Client: The target is a secreted alpha-galactosidase from Burkholderiaceae, possibly just one domain of it: MSSCGACSGGQDVGYVGNGDGTSNGTLTINGISVAADGTYSVAIAYVNGDSAPRSAQLSFDGAAPVSVSFPSTGGWGNVSTLTVTGAFRQGSANTLKFANPTGWAPDIDGIGAPAKQ

The starting nanobody, numbered sequentially along the chain, is: QVQLVESGGGLVQAGGSLRLSCAASGFISDYKLMGWYRQAPGKEREFVAAIDRKGNMEYYADSVKGRFTISRDNAKNTVYLQMNSLKPEDTAVYYCAVLQRRPGRGRLRPLYWGQGTQVTVSS

Predicted structure:
Amino acid sequence: MSSCGACSGGQDVGYVGNGDGTSNGTLTINGISVAADGTYSVAIAYVNGDSAPRSAQLSFDGAAPVSVSFPSTGGWGNVSTLTVTGAFRQGSANTLKFANPTGWAPDIDGIGAPAKQ
Amino acid sequence: QVQLVESGGGLVQAGGSLRLSCAASGFISDYKLMGWYRQAPGKEREFVAAIDRKGNMEYYADSVKGRFTISRDNAKNTVYLQMNSLKPEDTAVYYCAVLQRRPGRGRLRPLYWGQGTQVTVSS
């Protein structure tokens, strides 16, 4: 067990995804603030220590989810960034939801401030 | 060292709502999460929800998606579980927990437990 300031992990329950066929856990990032309605770039900090990519289905403000592939980060102590785009509404109540009903999602460490396109 | 005190349990009709609170005392590092587990009679304790230190990353079990909401008040070091659209199958002792993330697959490991609060949902 080493200190890893940029990463996090867990055991047992609260998984994001359904790689065991039963968990089907989800993650919602709340409180996302933007100054205006529009399309935004969002940098996602994540860890995927598998050699293969992991997928997650992303939903912006409850919209229909889109599938995003997260390449390997080369180890469970390694954080990488993936940028996605989606619509947010003016205010501080925006959300971004991560799920994967068919496999494990990457470990999500957080997001950067949205940047308007 | 860390103590967790749950409150807000009780008896409620199916379709009703209940709000659980968990006050934490002692030191909890920024890397830890707080969350809720539940245990129905004769069953293993199961994960319900968790929230990170900042309060903006919320994890939910499949069985409670869309019905339960976790939140926290950082000033009071207190976590809340708002339970709506309650069903008889939600009947359980609800335990507050401090959780550690573990490497790989987004796993959460419970480290500390509260004493539990009973929630009973009548049909």

Consultant: Every structure and outcome here reflects a model's prediction rather than a laboratory measurement.

Client: The first trial changes P to E at position 103, in the nanobody's CDR3. The proline only grazes target W76. What happens?

Consultant: The predicted effect is strongly negative, and the model cannot place the binder reliably. Proline may matter more for shaping the loop than for its own contact. The starting design remains the reference.

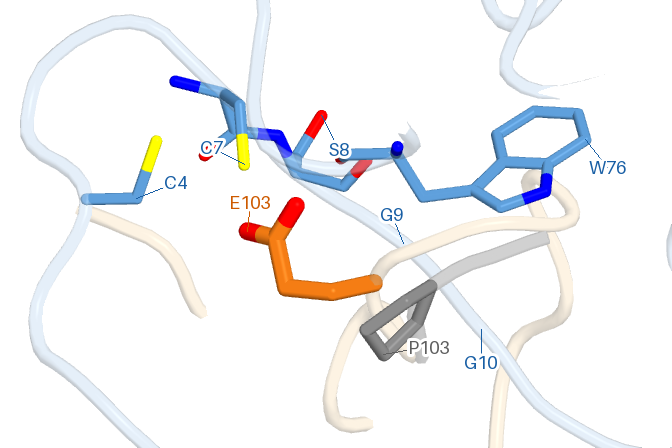
P to E at position 103, overlaid on the earlier pose near target W76, with the old side chain gray, the new one orange and target residues blue. Only one of the repeated predictions is pictured each time, with dashes for its possible hydrogen bonds; the discussion ignores those that don't recur across predictions.

Client: What about E to D at position 58, in CDR2? E58 pairs its backbone with target T28 and hydrogen-bonds to target N30.

Consultant: Computed binding goes down sharply, with no dependable pose. Aspartate keeps the charge but is one carbon shorter, so charge alone seems insufficient here.

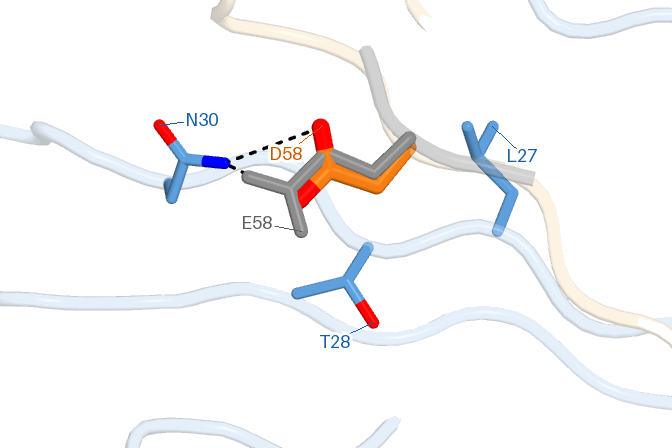
E to D at position 58, beside target L27, T28 and N30.

Client: Next is Y to D at position 31, a CDR1 residue without lasting target contact.

Consultant: This scores above the reference and replaces it. D31 makes no lasting contact either, but the binder repositions, and its R101 loses a hydrogen bond to the backbone of target I108. The contacts don't explain the gain.

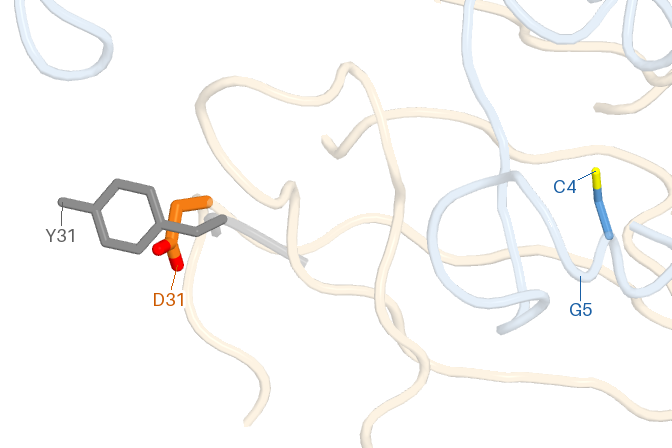
Y to D at position 31, with target C4 and G5.

Client: Suppose we combine E to T at position 58 with G to P at position 104. E58 holds target T28 and N30, while the backbone of G104, in CDR3, hydrogen-bonds to target D107.

Consultant: The pair is predicted to impair binding severely, leaving no trustworthy placement. Threonine shortens one side chain and proline restricts the backbone at the other site, but either could be responsible.

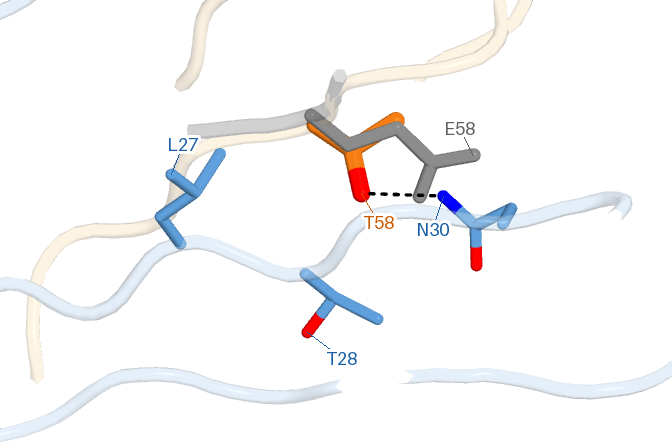
E to T at position 58, near target L27, T28 and N30.

Client: And E to N at position 58, again giving up the glutamate that bonds to target T28 and N30?

Consultant: It scores far below the reference, and the pose becomes uncertain. Asparagine can form hydrogen bonds, but being polar is apparently not enough.

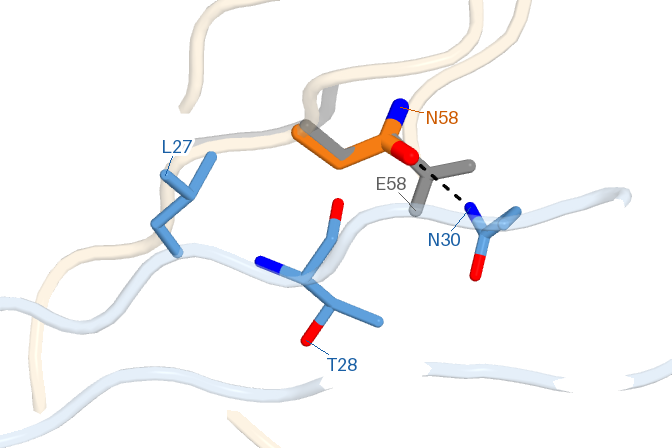
E to N at position 58, with target L27, T28 and N30.

Client: How about P to L at position 103 with G to I at position 104? P103 brushes target W76 and D107, and G104 bonds to that D107 through its backbone.

Consultant: Computed binding drops steeply, and no reliable complex emerges. Two bulky hydrophobic residues may disrupt a turn suited to proline and glycine, though their effects can't be separated.

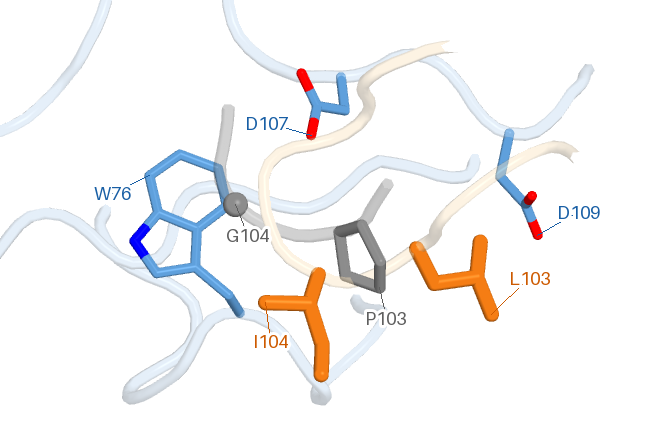
P to L at position 103 and G to I at position 104, near target W76, D107 and D109.

Client: Take E to M at position 58, where glutamate engages target T28 and N30.

Consultant: The effect on predicted binding is large and negative, with no settled pose. Methionine has similar length but lacks the carboxylate, which suggests that filling the space is insufficient.

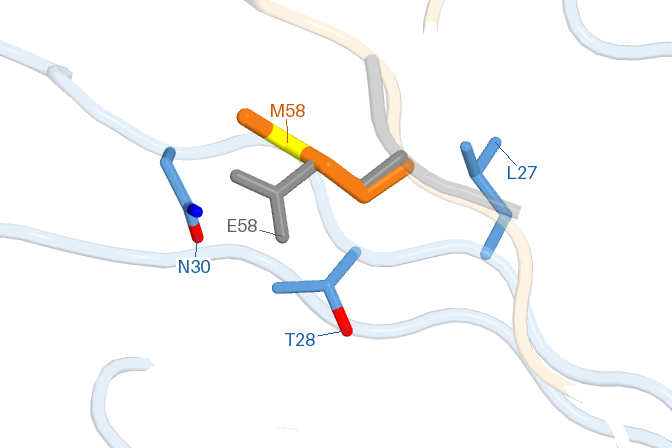
E to M at position 58, alongside target L27, T28 and N30.

Client: What does Y to K at position 59 do? This CDR2 tyrosine rests against target V16 and L27.

Consultant: It is predicted to impair binding greatly, and the model finds no convincing arrangement. A flexible, charged side chain is probably a poor substitute for a ring covering hydrophobic residues.

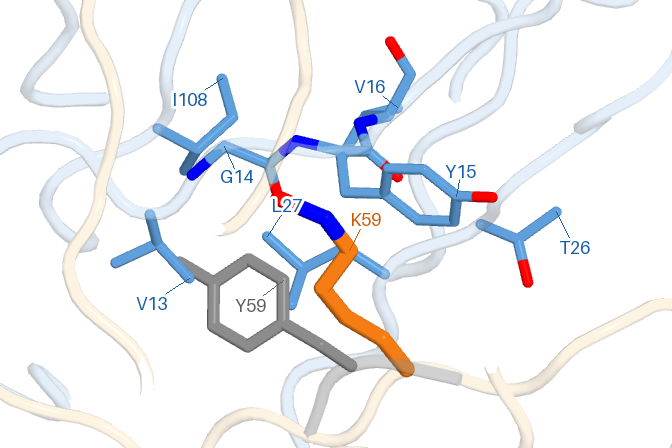
Y to K at position 59, among target V13, Y15, V16 and L27.

Client: Now N to S at position 56, in CDR2, and G to R at position 106, in CDR3. N56 lies against target N30 and pairs backbones with it. G106's backbone bonds to target Y15 and D107.

Consultant: Computed binding is essentially unchanged, so the reference stays. S56 keeps the backbone pairing. In an altered pose, R106 meets target V47 and D107 and forms a salt bridge with target D109, while binder Y59 and L108 gain contacts with target G14 and V13, respectively. However, the backbone bonds from binder positions 104 and 106 disappear, so gains and losses may cancel.

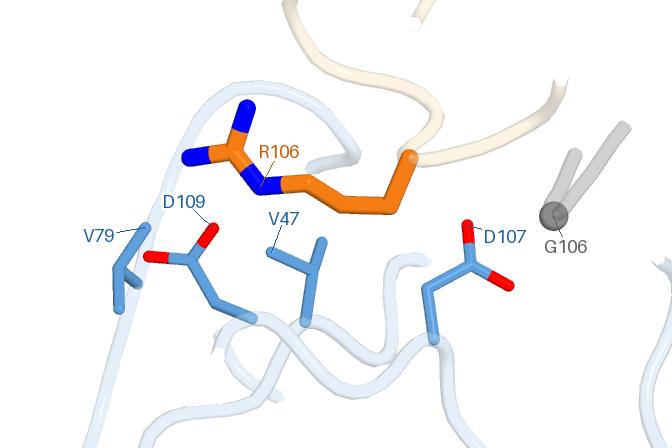
G to R at position 106, with the old binder overlaid on the new pose, near target V47, D107 and D109.

Client: What if we make E to K at position 58, reversing the charge of the residue bonded to target T28 and N30?

Consultant: That lands far below the reference in the predictions, without a credible pose. Lysine's side chain cannot accept a hydrogen bond as glutamate's can, which may contribute.

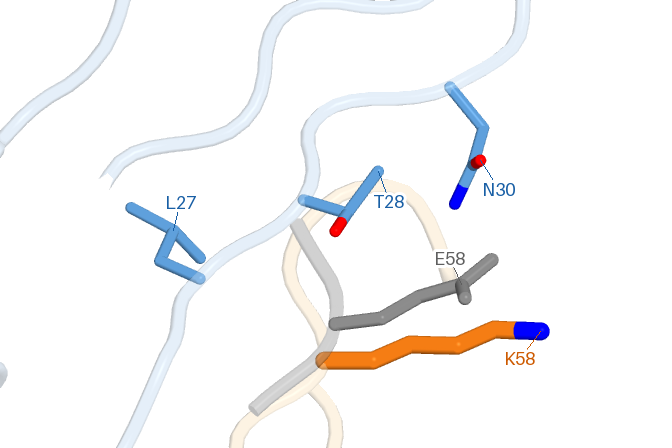
E to K at position 58, next to target L27, T28 and N30.

Client: Consider D to N at position 52 with R to K at position 107. D52, in CDR2, has no persistent target contact, and R107, in CDR3, leans on target Y15.

Consultant: The predicted effect is positive, and both changes enter the reference. N52 still has no persistent partner, while K107 lies against target Q11 instead. Removing a negative charge or slimming the positive side chain could help, but neither is tested alone.

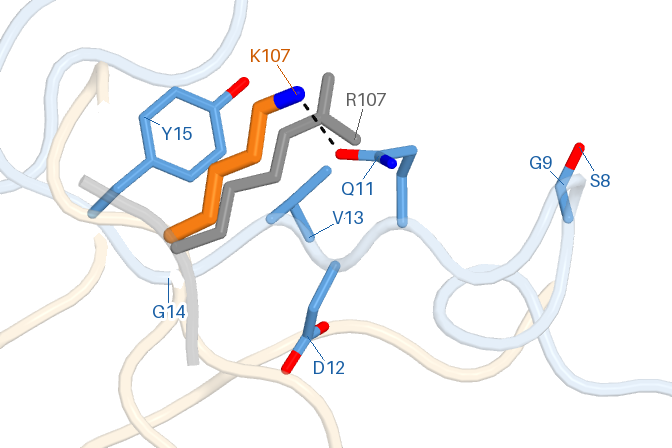
R to K at position 107, by the target loop containing Q11 and Y15.

Client: On this reference, what about E to T at position 58 with G to P at position 104? E58 still bonds to target T28 and N30, and G104 now just skims target W76 and D107.

Consultant: The pair scores below the reference, though this time a pose holds. T58 retains both bonds, P104 sits against target W76, and a backbone bond to target N30 passes from binder G55 to N56. So glutamate isn't the only residue able to make those bonds, and the contacts leave the decline unexplained.

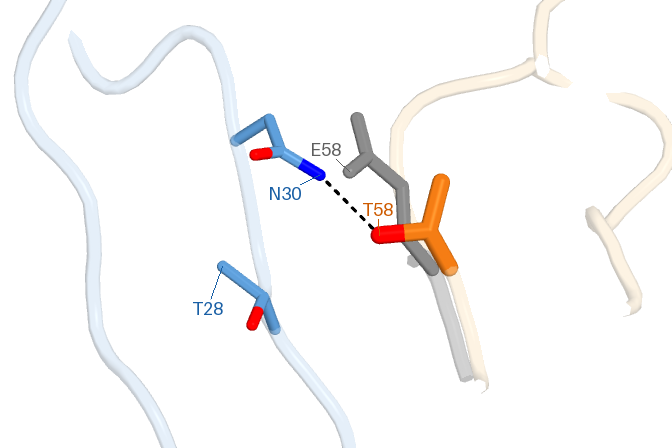
E to T at position 58, facing target T28 and N30.

Client: Next come D to S at position 30, in CDR1, and L to F at position 108, in CDR3. Binder D30 has no regular contact, and L108 only lightly meets target D12, V13 and G14.

Consultant: Computed binding goes up, making this the reference. S30 also lacks regular contact, but F108 settles against target V13 and Y15. The binder moves, and its G104 gains a backbone bond to target R54. The larger ring plausibly covers this hydrophobic patch better, although the serine may contribute too.

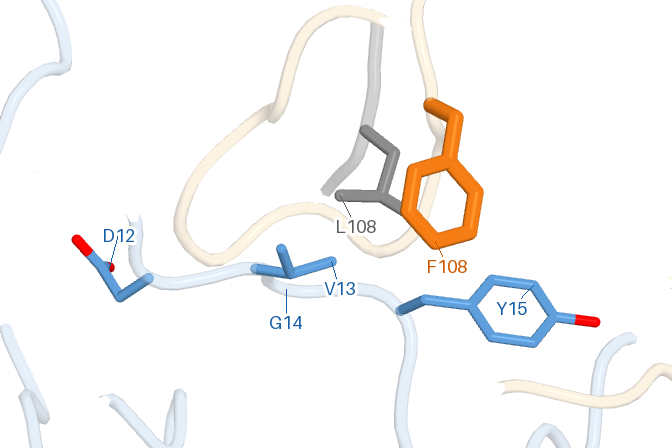
L to F at position 108, against target D12, V13, G14 and Y15.

Client: And Y to T at position 59? The tyrosine now touches target V13, Y15, V16 and L27.

Consultant: The predicted effect is heavily negative. T59 keeps only target Y15, and in the resulting pose binder Y60 loses its backbone pairing with target T26. New contacts from binder M57 to target V13 and binder P103 to target W76 don't compensate, nor does a salt bridge from binder R101 to target D12. Threonine seems too small to span the patch.

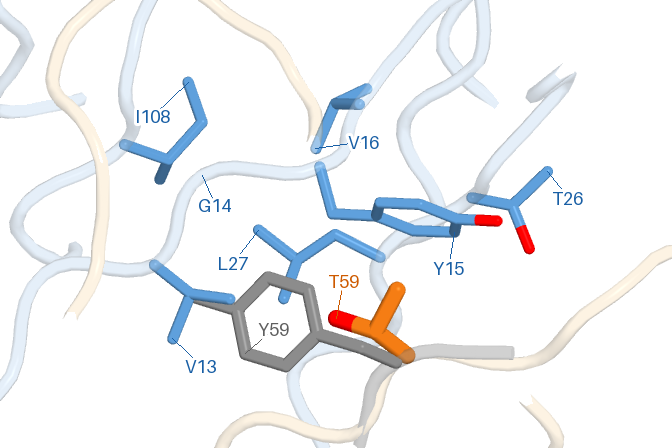
Y to T at position 59, with target V13, Y15, V16, T26 and L27.

Client: What about N to L at position 56 plus M to Y at position 57, both in CDR2? N56 pairs backbones with target N30, and M57 contacts target L27 and I108.

Consultant: Together they score well below the reference, a large loss. L56 keeps the pairing and reaches target A6, and Y57 touches target L27, I29 and G110, but binder G55 loses its backbone bond to target N30. Extra bulk may distort this end of CDR2, with either change at fault.

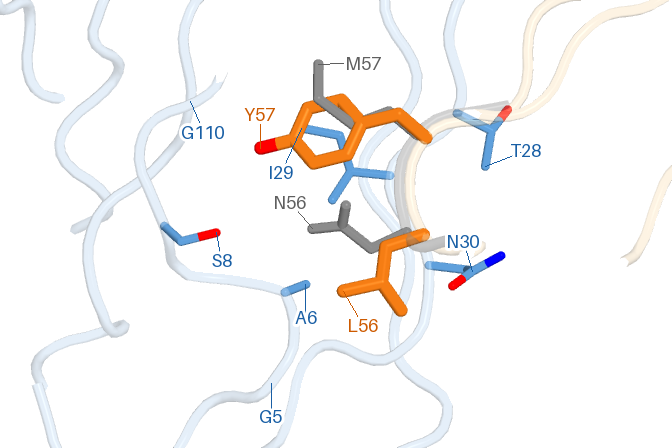
N to L at position 56 and M to Y at position 57, near target A6, I29, N30 and G110.

Client: Try Y to L at position 59 with R to L at position 101, in CDR3. Y59 covers target V13, Y15, V16 and L27, and R101 lies along target Q11 and V13.

Consultant: Computed binding falls a long way. L59 retains only target Y15 and L27, and L101 has no consistent contact. Losing the ring is a likely cause, given the other trials at position 59, but position 101 may share the blame.

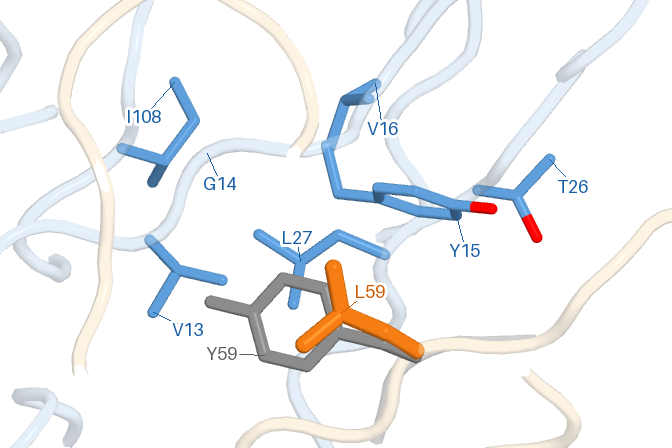
Y to L at position 59, among target V13, Y15, V16 and L27.

Client: How does N to E at position 56 fare with P to A at position 103? N56 has its backbone pairing with target N30, and P103 grazes target D12, G14, W76 and D107.

Consultant: They are predicted to impair binding substantially. E56 preserves the pairing, and A103 still brushes target W76 and D107, so the contacts explain little. The added charge or a looser CDR3 could be responsible.

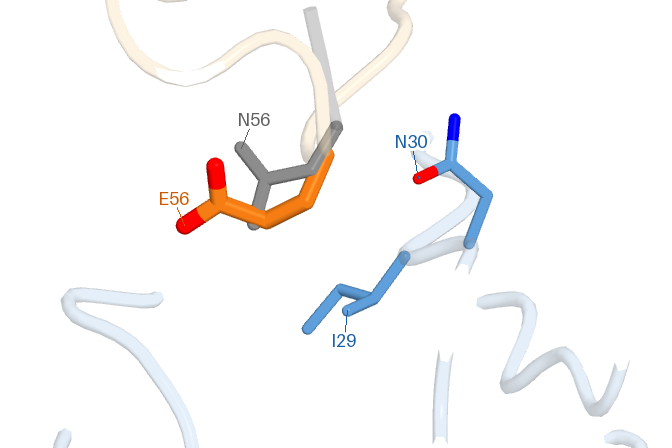
N to E at position 56, beside target I29 and N30.

Client: What about R to A at position 101, where the arginine rests on target Q11 and V13?

Consultant: This is predicted to improve binding and becomes the reference. A101 keeps the contact with target V13 and adds a backbone hydrogen bond to target Q11, while binder P103 comes against target D12. A small side chain probably lets the two loops fit more closely.

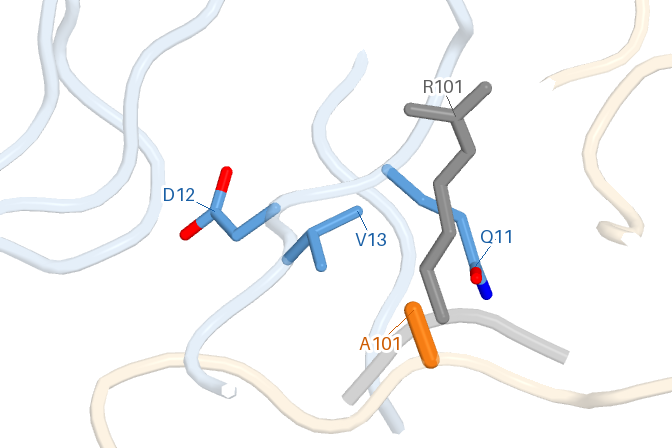
R to A at position 101, next to target Q11, D12 and V13.

Client: Now G to Y at position 55 and M to Q at position 57, in CDR2. G55's backbone bonds to target N30, and M57 nestles against target L27 and I29.

Consultant: The predicted effect is very negative, and the binder has no reliable placement. Tyrosine may strain a glycine turn, and glutamine brings polarity to a hydrophobic contact, but the trial can't distinguish them.

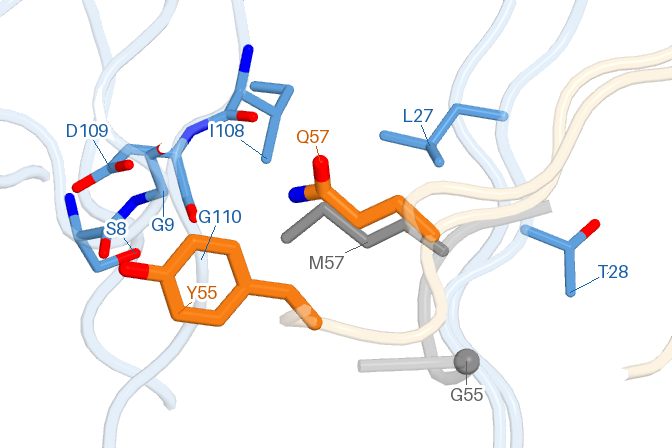
G to Y at position 55 and M to Q at position 57, overlaid on the earlier pose near target L27, T28 and I108.

Client: Which design comes out best overall?

Consultant: The one carrying D to S at position 30, Y to D at 31, D to N at 52, R to A at 101, R to K at 107 and L to F at 108. It scores far above the start, with a confidently predicted interface: QVQLVESGGGLVQAGGSLRLSCAASGFISSDKLMGWYRQAPGKEREFVAAINRKGNMEYYADSVKGRFTISRDNAKNTVYLQMNSLKPEDTAVYYCAVLQARPGRGKFRPLYWGQGTQVTVSS

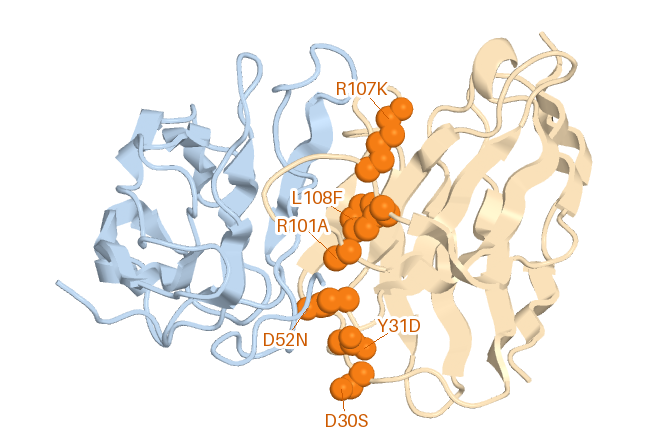
The final complex, with the target pale blue, the binder pale orange and side chains that differ from the start as orange spheres.

Client: So what does this target want from a binder?

Consultant: The predictions favor backbone pairing along the target stretch from N24 to N30. Binder Y60 pairs with target T26, E58 with T28, and N56 with N30, while binder G55 and D62 bond to target N30 and N24, respectively. Glutamate is preferred at binder position 58, where every replacement tried does worse.

They also favor covering the target's hydrophobic patch. Binder Y59 spans target V13, Y15, V16 and L27, and F47 and F108 add rings against target Y15. Binder M57 rests on target L27 and I29. The support is strongest for Y59, since changes at 57 and 108 come only in pairs.

In CDR3, the predictions favor a small residue at 101, with proline kept at 103 and, less certainly, glycine at 104. That loop then uses its backbone to bond to target Q11, G14, R54 and D107. Avoid smaller or charged replacements for binder Y59, be wary of added bulk at binder positions 55 to 57 and 103 to 104, and don't assume that a new salt bridge will raise predicted binding.